Side-chain changes in a minibinder against a RinA family phage regulator

The starting design was a 71-residue minibinder that laid two helices across a mostly helical face of its target, a RinA family phage transcriptional regulator from Eubacteriales. All structures and binding effects described here were predicted by computer, and none is an experimental result.

Target sequence: MQAEEIMEKKIASAMEVCKKYNRIKADGKKAEAVWKYNLDMAADAKYPKETEMYEEYADKALAGFKASIKWLKIVDRAMRMVLPYEAEQVLIQHFVEGKPLKSIRGGRNQYMSRTTATKYKKIGIQKLADNISSVEADLKKLEETLENSL

Starting binder: MSRRERLAEKLAKYARRAARVVTEAREVLAEIEANGGNPTDDQADDLMALLKQIKYIAERMRRVLRKLRRV

Co-folded model of the target and the binder:
């Protein structure tokens, strides 16, 4: 596979990480709720086999919740390492905070034009791809753990 | 099984889970101590998650104890 094709795949992977950030956060909160539910069901269970079943589901849900926290921490750190500042802020404000590109504030808290924000979004994703390239397998494994917990 | 017995069993299940969480927290603390007493960001995150679990279990145990006092 040529170096250009490898880089294009890494950029596409970084874009997918950005796009699913808030879904991972929401799924983590869901896994925490599933943990609480199953813990309470185990406490209420009448039979030892039922208690064991609910405890197993609670353990699985907890693993998913922990996986989501770790995934979010890795991605947050990678985004905060992005330069320049404007590119970092576009990633955080757009993908994490959910702001439309026209509402993003850069240096001195000033709004960017949509064209400028789009330019920094592209730069931000390219830099993020560099920052997460060594941990892509780790992120994928954490996603699978979270998906399997639900 | 009487209401008192059901509540006592429920309390015991929560207590067993809390003991497991405390054991996990002690293991993380031992790792920190073995590494010079300065937690990594991951170790701090692990402890915060364990504290969150302890908080929830403690709240459930308190509710069960209040019910036991009424029986």
């Amino acid at each position: 596979m040529q170096a250009e094709e490898i880089m294009e795949k890494k950029i596409a992977s970084a874009m997918e990480v950005c796009k699913k950030y808030n879904r991972i956060k929401a799924d983590g909160k869901k896994a925490e709720a599933v943990w609480k539910y199953n813990l309470d069901m185990a406490a209420d269970a009448k039979y030892p086999k039922e208690t064991e079943m609910y405890e197993e589901y609670a353990d699985k849900a907890l693993a998913g919740f922990k996986a989501s926290i770790k995934w979010l921490k890795i991605v947050d750190r990678a985004m905060r390492m992005v330069l320049p500042y404007e590119a970092e802020q576009v990633l955080i404000q757009h993908f994490v905070e959910g702001k439309p590109l026209k509402s993003i504030r850069g240096g001195r808290n000033q709004y960017m034009s949509r064209t400028t924000a789009t330019k920094y979004k592209k730069i931000g994703i390219q830099k993020l791809a560099d920052n997460i390239s060594s941990v892509e397998a780790d992120l994928k494994k954490l996603e699978e753990t979270l998906e399997n917990s639900l | 099984m009487s209401r008192r017995e059901r509540l006592a069993e429920k309390l015991a299940k929560y207590a067993r889970r809390a003991a497991r969480v405390v054991t996990e927290a002690r293991e993380v603390l031992a790792e920190i101590e073995a590494n010079g007493g300065n937690p990594t960001d991951d170790q701090a995150d692990d402890l915060m998650a364990l504290l969150k679990q302890i908080k929830y279990i403690a709240e459930r145990m308190r509710r069960v104890l209040r019910k036991l006092r009424r029986v």

On the binder's first helix, K10, K13 and Y14 gathered around target A43, while R17 and R20 formed salt bridges with target D59. On the second, Q53 and Y56 lay against target W35, and D45, K52 and R60 paired with target K73, E32 and D40, respectively. Each variant was compared with its parent, the best design up to that point.

The first change, R60->Y, replaced the arginine paired with target D40. The predicted interface was far less stable. The binder adopted a different pose, with Y60 against target L39, A42 and A43 and hydrogen bonded to E55. Trading a charge pair for a bulky ring may have undermined the original arrangement.

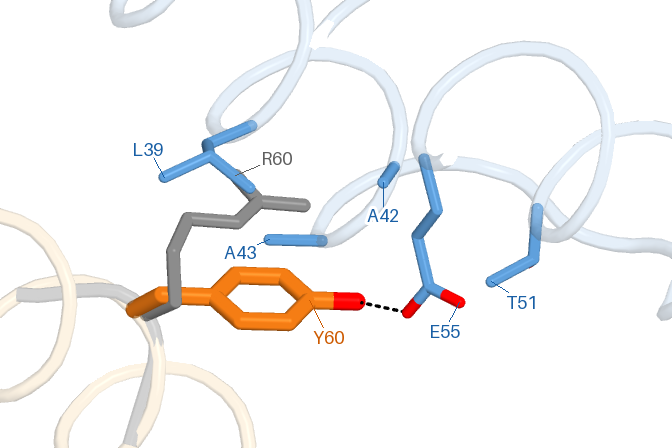
R60->Y near target L39, A42, A43 and E55, with the parent overlaid on the new pose, the old side chain gray, the new one orange and target residues blue. Throughout, dashed lines are the polar contacts of just the one model drawn; some don't hold up in repeat predictions, and the text doesn't count them.

D41->H changed a second-helix residue that rested on target K73. This binder roughly matched its parent in modelled binding. H41 only grazed K73, while binder D42 gained a salt bridge to target R77, possibly an even trade. The change was not kept.

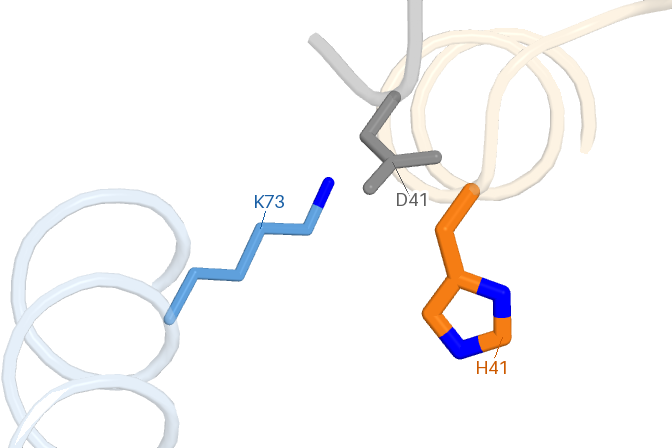
D41->H beside target K73.

D41->H was then combined with M48->E, at a second-helix position with no consistent target contact. The prediction came out better, and this became the parent. H41 lay against target R77, and E48 formed a salt bridge with target K73. Since H41 alone had made little difference, the likely source of the gain was the new carboxylate in this basic patch.

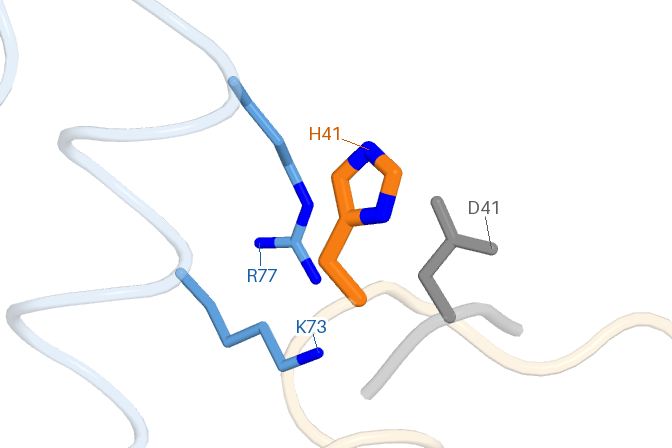
D41->H with target K73 and R77.

K13->A, Y14->F, R16->Y and R60->I came together. K13 had hydrogen bonded to target T51 and the backbone of A42, A43 and A45, Y14 and R60 had both engaged target D40, and R16 had no regular partner. The complex was predicted to bind about as tightly as the parent, which stayed. The pose shifted, putting F14 on target A42 and A43 and I60 on target L39. Binder K10 took over backbone bonds to target A42 and A43, which may have offset the losses.

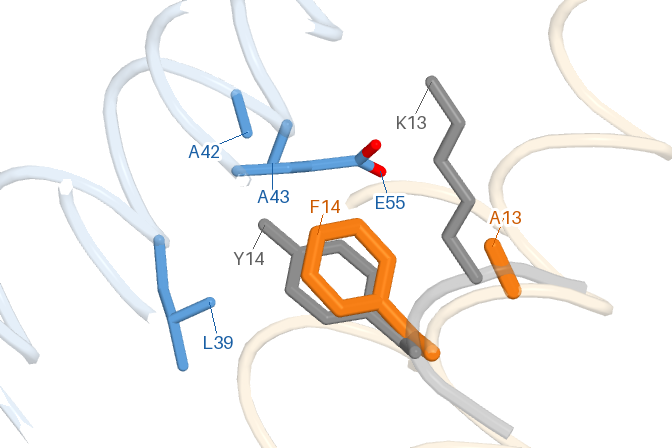
K13->A and Y14->F near target L39, A42, A43 and E55, with the parent overlaid on the new pose.

Another variant combined Y14->I, K52->H, Q53->N and Y56->W. Both tyrosines had touched target L39 and hydrogen bonded to D40, while in this parent K52 lay on target F65 and Q53 on target W35 and L62. Carrying these, the binder was expected to be much weaker. It had no reliable placement, so no single change could be blamed, though both hydroxyls serving D40 were gone.

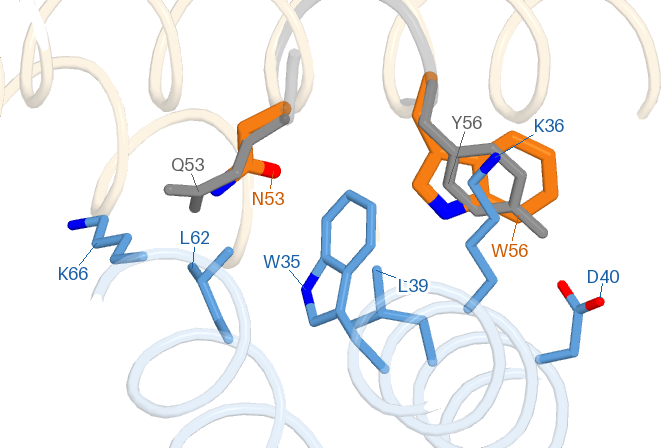
Y56->W and Q53->N among target W35, K36, L39, D40 and L62.

D45->H and Y56->E altered an aspartate that met target K73 and R77 and a ring that covered target W35, K36, L39 and D40. For predicted binding, the pair was very harmful, and no dependable pose emerged. Swapping a broad ring for a negative charge beside D40 was a plausible cause, although D45's salt bridge was sacrificed too.

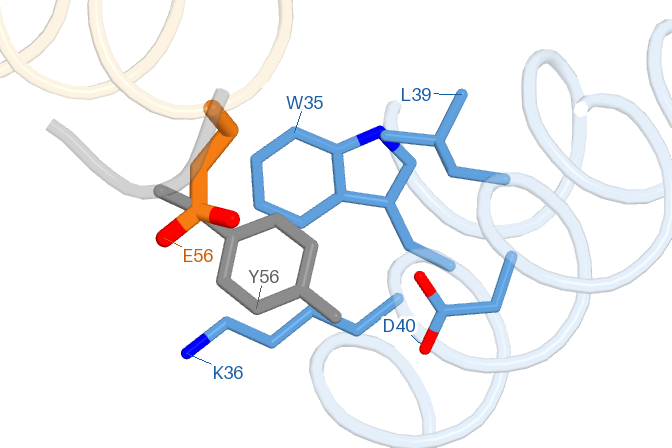
Y56->E with target W35, K36, L39 and D40.

K13->R changed only the lysine that reached target T51 and the backbone of A42, A43 and A45. The modelled interface was less stable. Arginine preserved the backbone bonds but lost both packing and hydrogen bonding with T51. The exposed carbonyls at the end of a helix welcome a positive charge, but this site seemed to fit lysine's compact tip better.

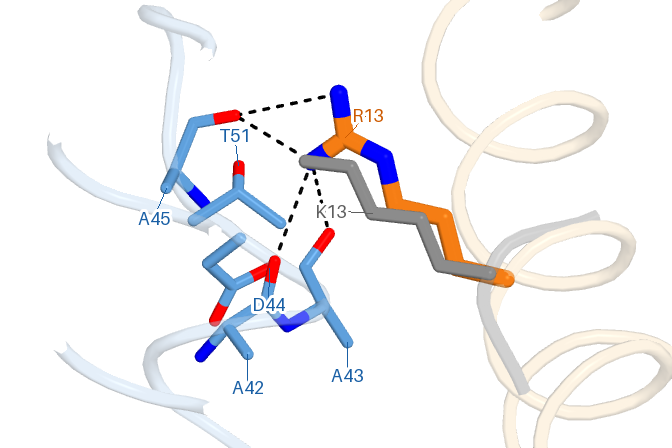
K13->R beside target A42 through A45 and T51.

K13->L, Y14->K, H41->Q and Q53->M replaced that same lysine along with the residues contacting target D40, R77 and the W35/L62 patch. This binder fell far short of its parent in computed binding and could not be placed with confidence. Leucine's side chain cannot donate hydrogen bonds, which may have contributed, but the effects were not separable.

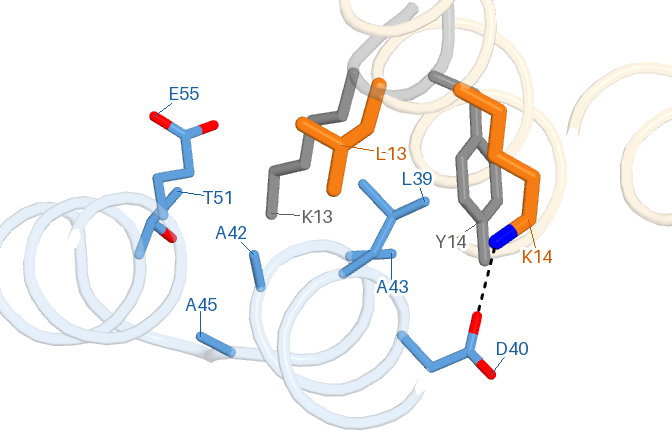
K13->L and Y14->K near target L39, D40, A43 and T51.

K13->A, by itself, cut the lysine at the target's helix end back to a methyl group. The predicted result was far worse. A13 still touched target A43, but the hydrogen bonds vanished and binder H41 left target R77. A new salt bridge from binder R20 to target E55 evidently did not compensate. The earlier tolerance of A13 probably depended on its companion changes and the shifted pose.

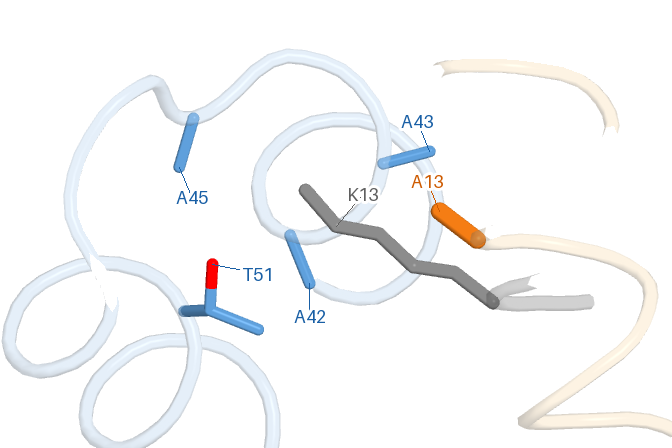
K13->A with target A42, A43, A45 and T51.

K10->L and Q53->Y replaced a lysine paired with target D44 and the glutamine on target W35 and L62. The complex was predicted to bind far less tightly, with no trustworthy pose. The lost charge, crowding by the larger ring, or both could have been responsible.

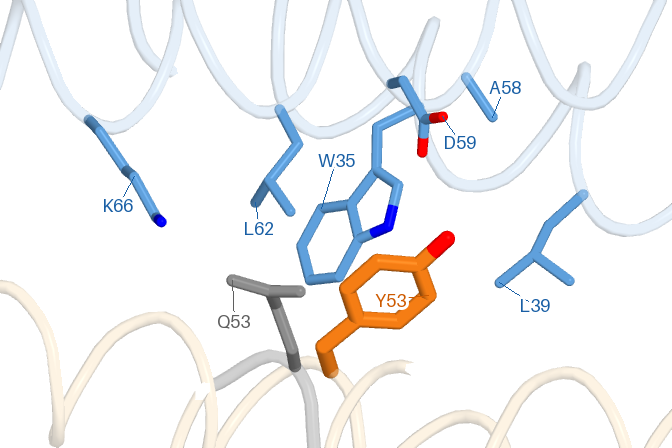
Q53->Y among target W35, L39, D59 and L62.

K13->R returned at the target's helix end alongside E24->D, which shortened a first-helix glutamate paired with target K66. With both, the binder was expected to be weaker than the parent. R13 again missed target T51, and D24 had no lasting contact, presumably for lack of reach. Because R13 had also lost ground alone, the cost of D24 remained unclear.

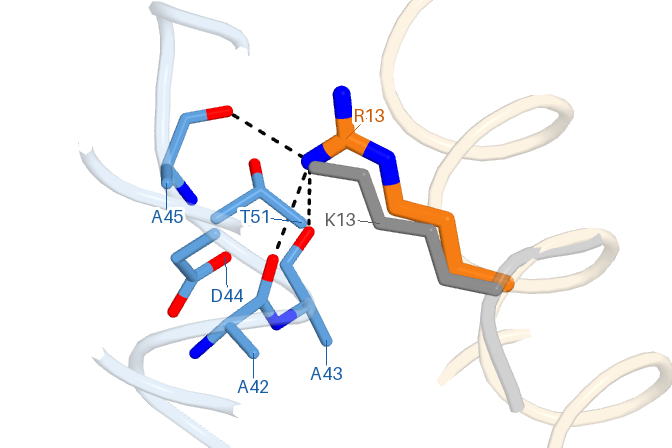
K13->R near target A42, A43, A45 and T51.

K13->E, R16->K, H41->R and K52->R changed the backbone-binding lysine, an unengaged arginine, and the residues on target R77 and F65. The set was very damaging to modelled binding and left the pose uncertain. A carboxylate facing the target's backbone carbonyls was the main suspect, though it was not tested alone.

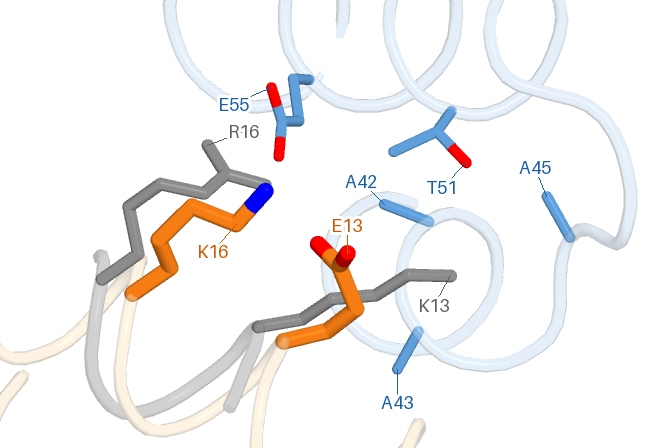
K13->E and R16->K near target A42, A43, A45, T51 and E55.

R60->K exchanged the arginine at target D40 for another basic residue. The computed interface was about as stable as before, and the parent was retained. K60 formed the same salt bridge, suggesting that either positive group could serve there.

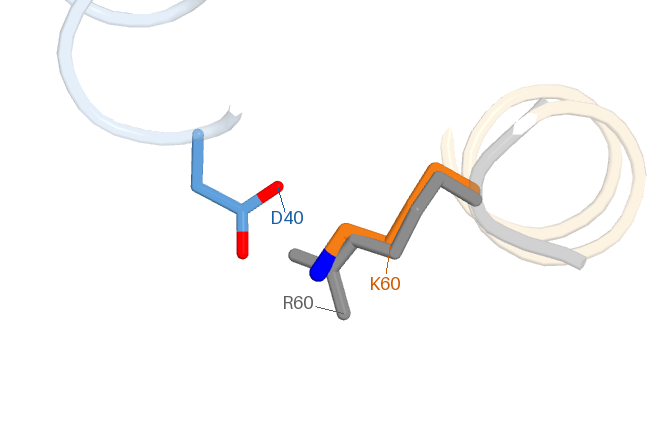
R60->K beside target D40.

K52->M removed the charge from a side chain lying on target F65. This binder outperformed its parent in predicted binding and replaced it. M52 contacted both target W35 and F65, and binder I57 settled onto target L39, although H41 lost touch with target R77. A flexible, nonpolar side chain probably suited those aromatic rings better than one with a charged tip.

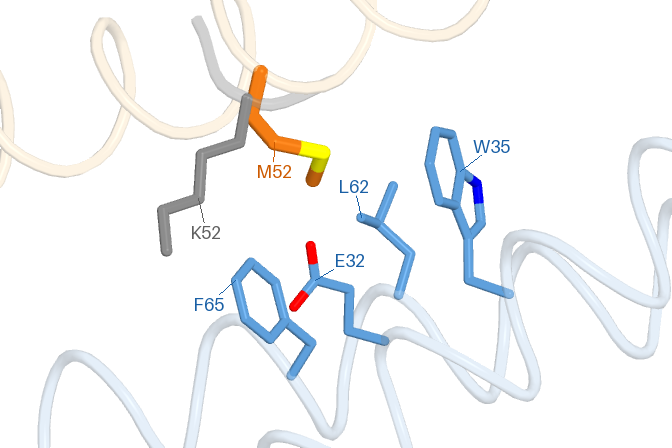
K52->M with target E32, W35, L62 and F65.

R26->L, L29->I, A49->I and R60->Q were made together. R26 and L29 had no persistent target contacts, A49 touched target K66, and R60 paired with target D40. The prediction was better, and all four were carried forward. I49 spread across target F65, K66 and I69, while L26 and I29 remained unengaged, Q60 only brushed D40, and binder K13 lost its packing on target T51. Fuller hydrophobic coverage by I49 was a plausible explanation, but no variant isolated it.

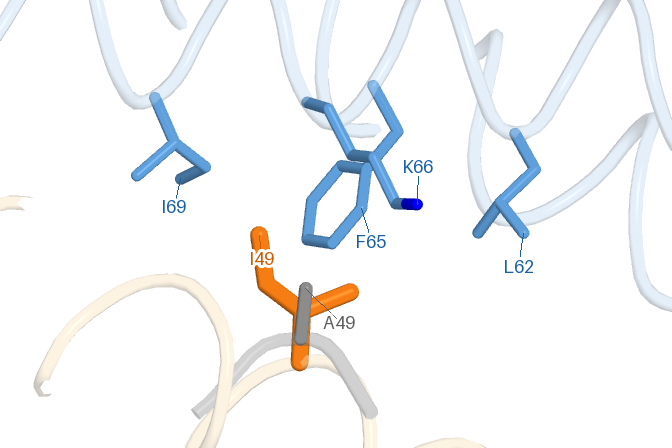
A49->I among target L62, F65, K66 and I69.

R6->I, I49->Y, Y56->V and Q60->N altered an unengaged arginine, the isoleucine on target F65, K66 and I69, the ring spanning target W35 to D40, and the glutamine near D40. The complex was expected to bind much less tightly, and no convincing pose was found. Valine may have been too small at 56, or tyrosine too large at 49.

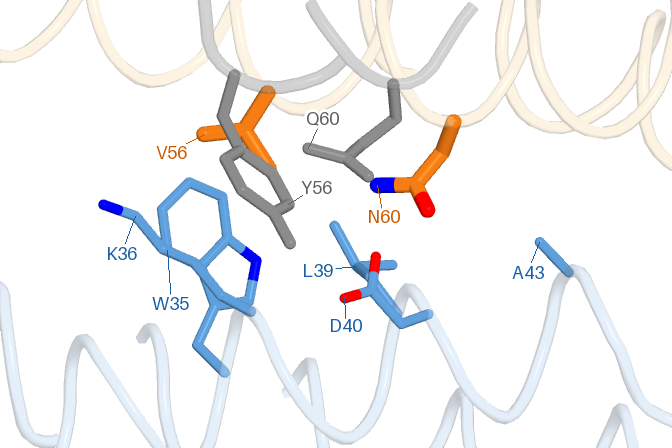
Y56->V and Q60->N near target W35, K36, L39, D40 and A43.

R6->K, Y14->R, D45->Q and Y56->N changed that same arginine, both tyrosines bonded to target D40, and the aspartate paired with target K73. Carrying them, the binder was predicted to be far weaker, with no reliable placement. Losing two rings and a salt bridge probably removed too much, though the individual costs were unknown.

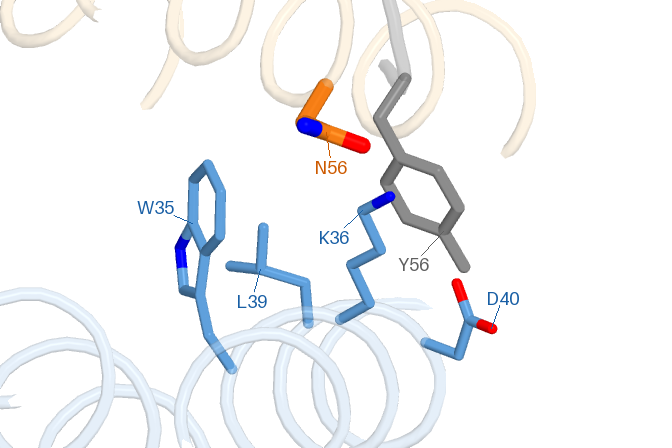
Y56->N with target W35, K36, L39 and D40.

The best design overall carried R26->L, L29->I, D41->H, M48->E, A49->I, K52->M and R60->Q. It had a confidently modelled interface and was predicted to bind far better than the start.

Final binder: MSRRERLAEKLAKYARRAARVVTEALEVIAEIEANGGNPTHDQADDLEILLMQIKYIAEQMRRVLRKLRRV

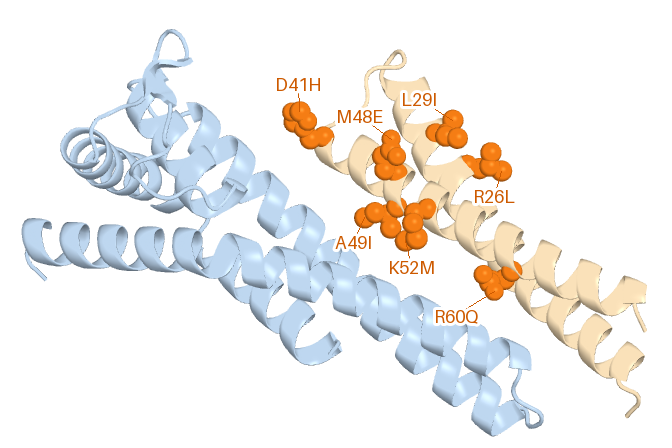
The whole final complex, with the target pale blue, the binder pale orange and side chains that differ from the start as orange spheres.

On the binder's first helix, the predictions favored lysine at 13, bonding to target T51 and the backbone of A42, A43 and A45. As single changes, arginine there was worse and alanine far worse. Around it, Y14 hydrogen bonded to target D40, K10 paired with target D44, and R17 and R20 paired with target D59, although those two arginines were never varied.

On the second helix, they favored methionine at 52 and, with less direct evidence, isoleucine at 49. Together with Q53, Y56 and I57, these covered the target's hydrophobic strip of W35, L39, L62, F65 and I69. Acidic residues near target K73 also looked useful, though in the final model D45 held that salt bridge and neither E48 nor H41 kept a steady contact. Position 60 accepted lysine, or glutamine in combination, but tyrosine was a change to avoid. So were combinations replacing Q53 or Y56, all of which were predicted to bind far worse, although neither position was ever changed alone.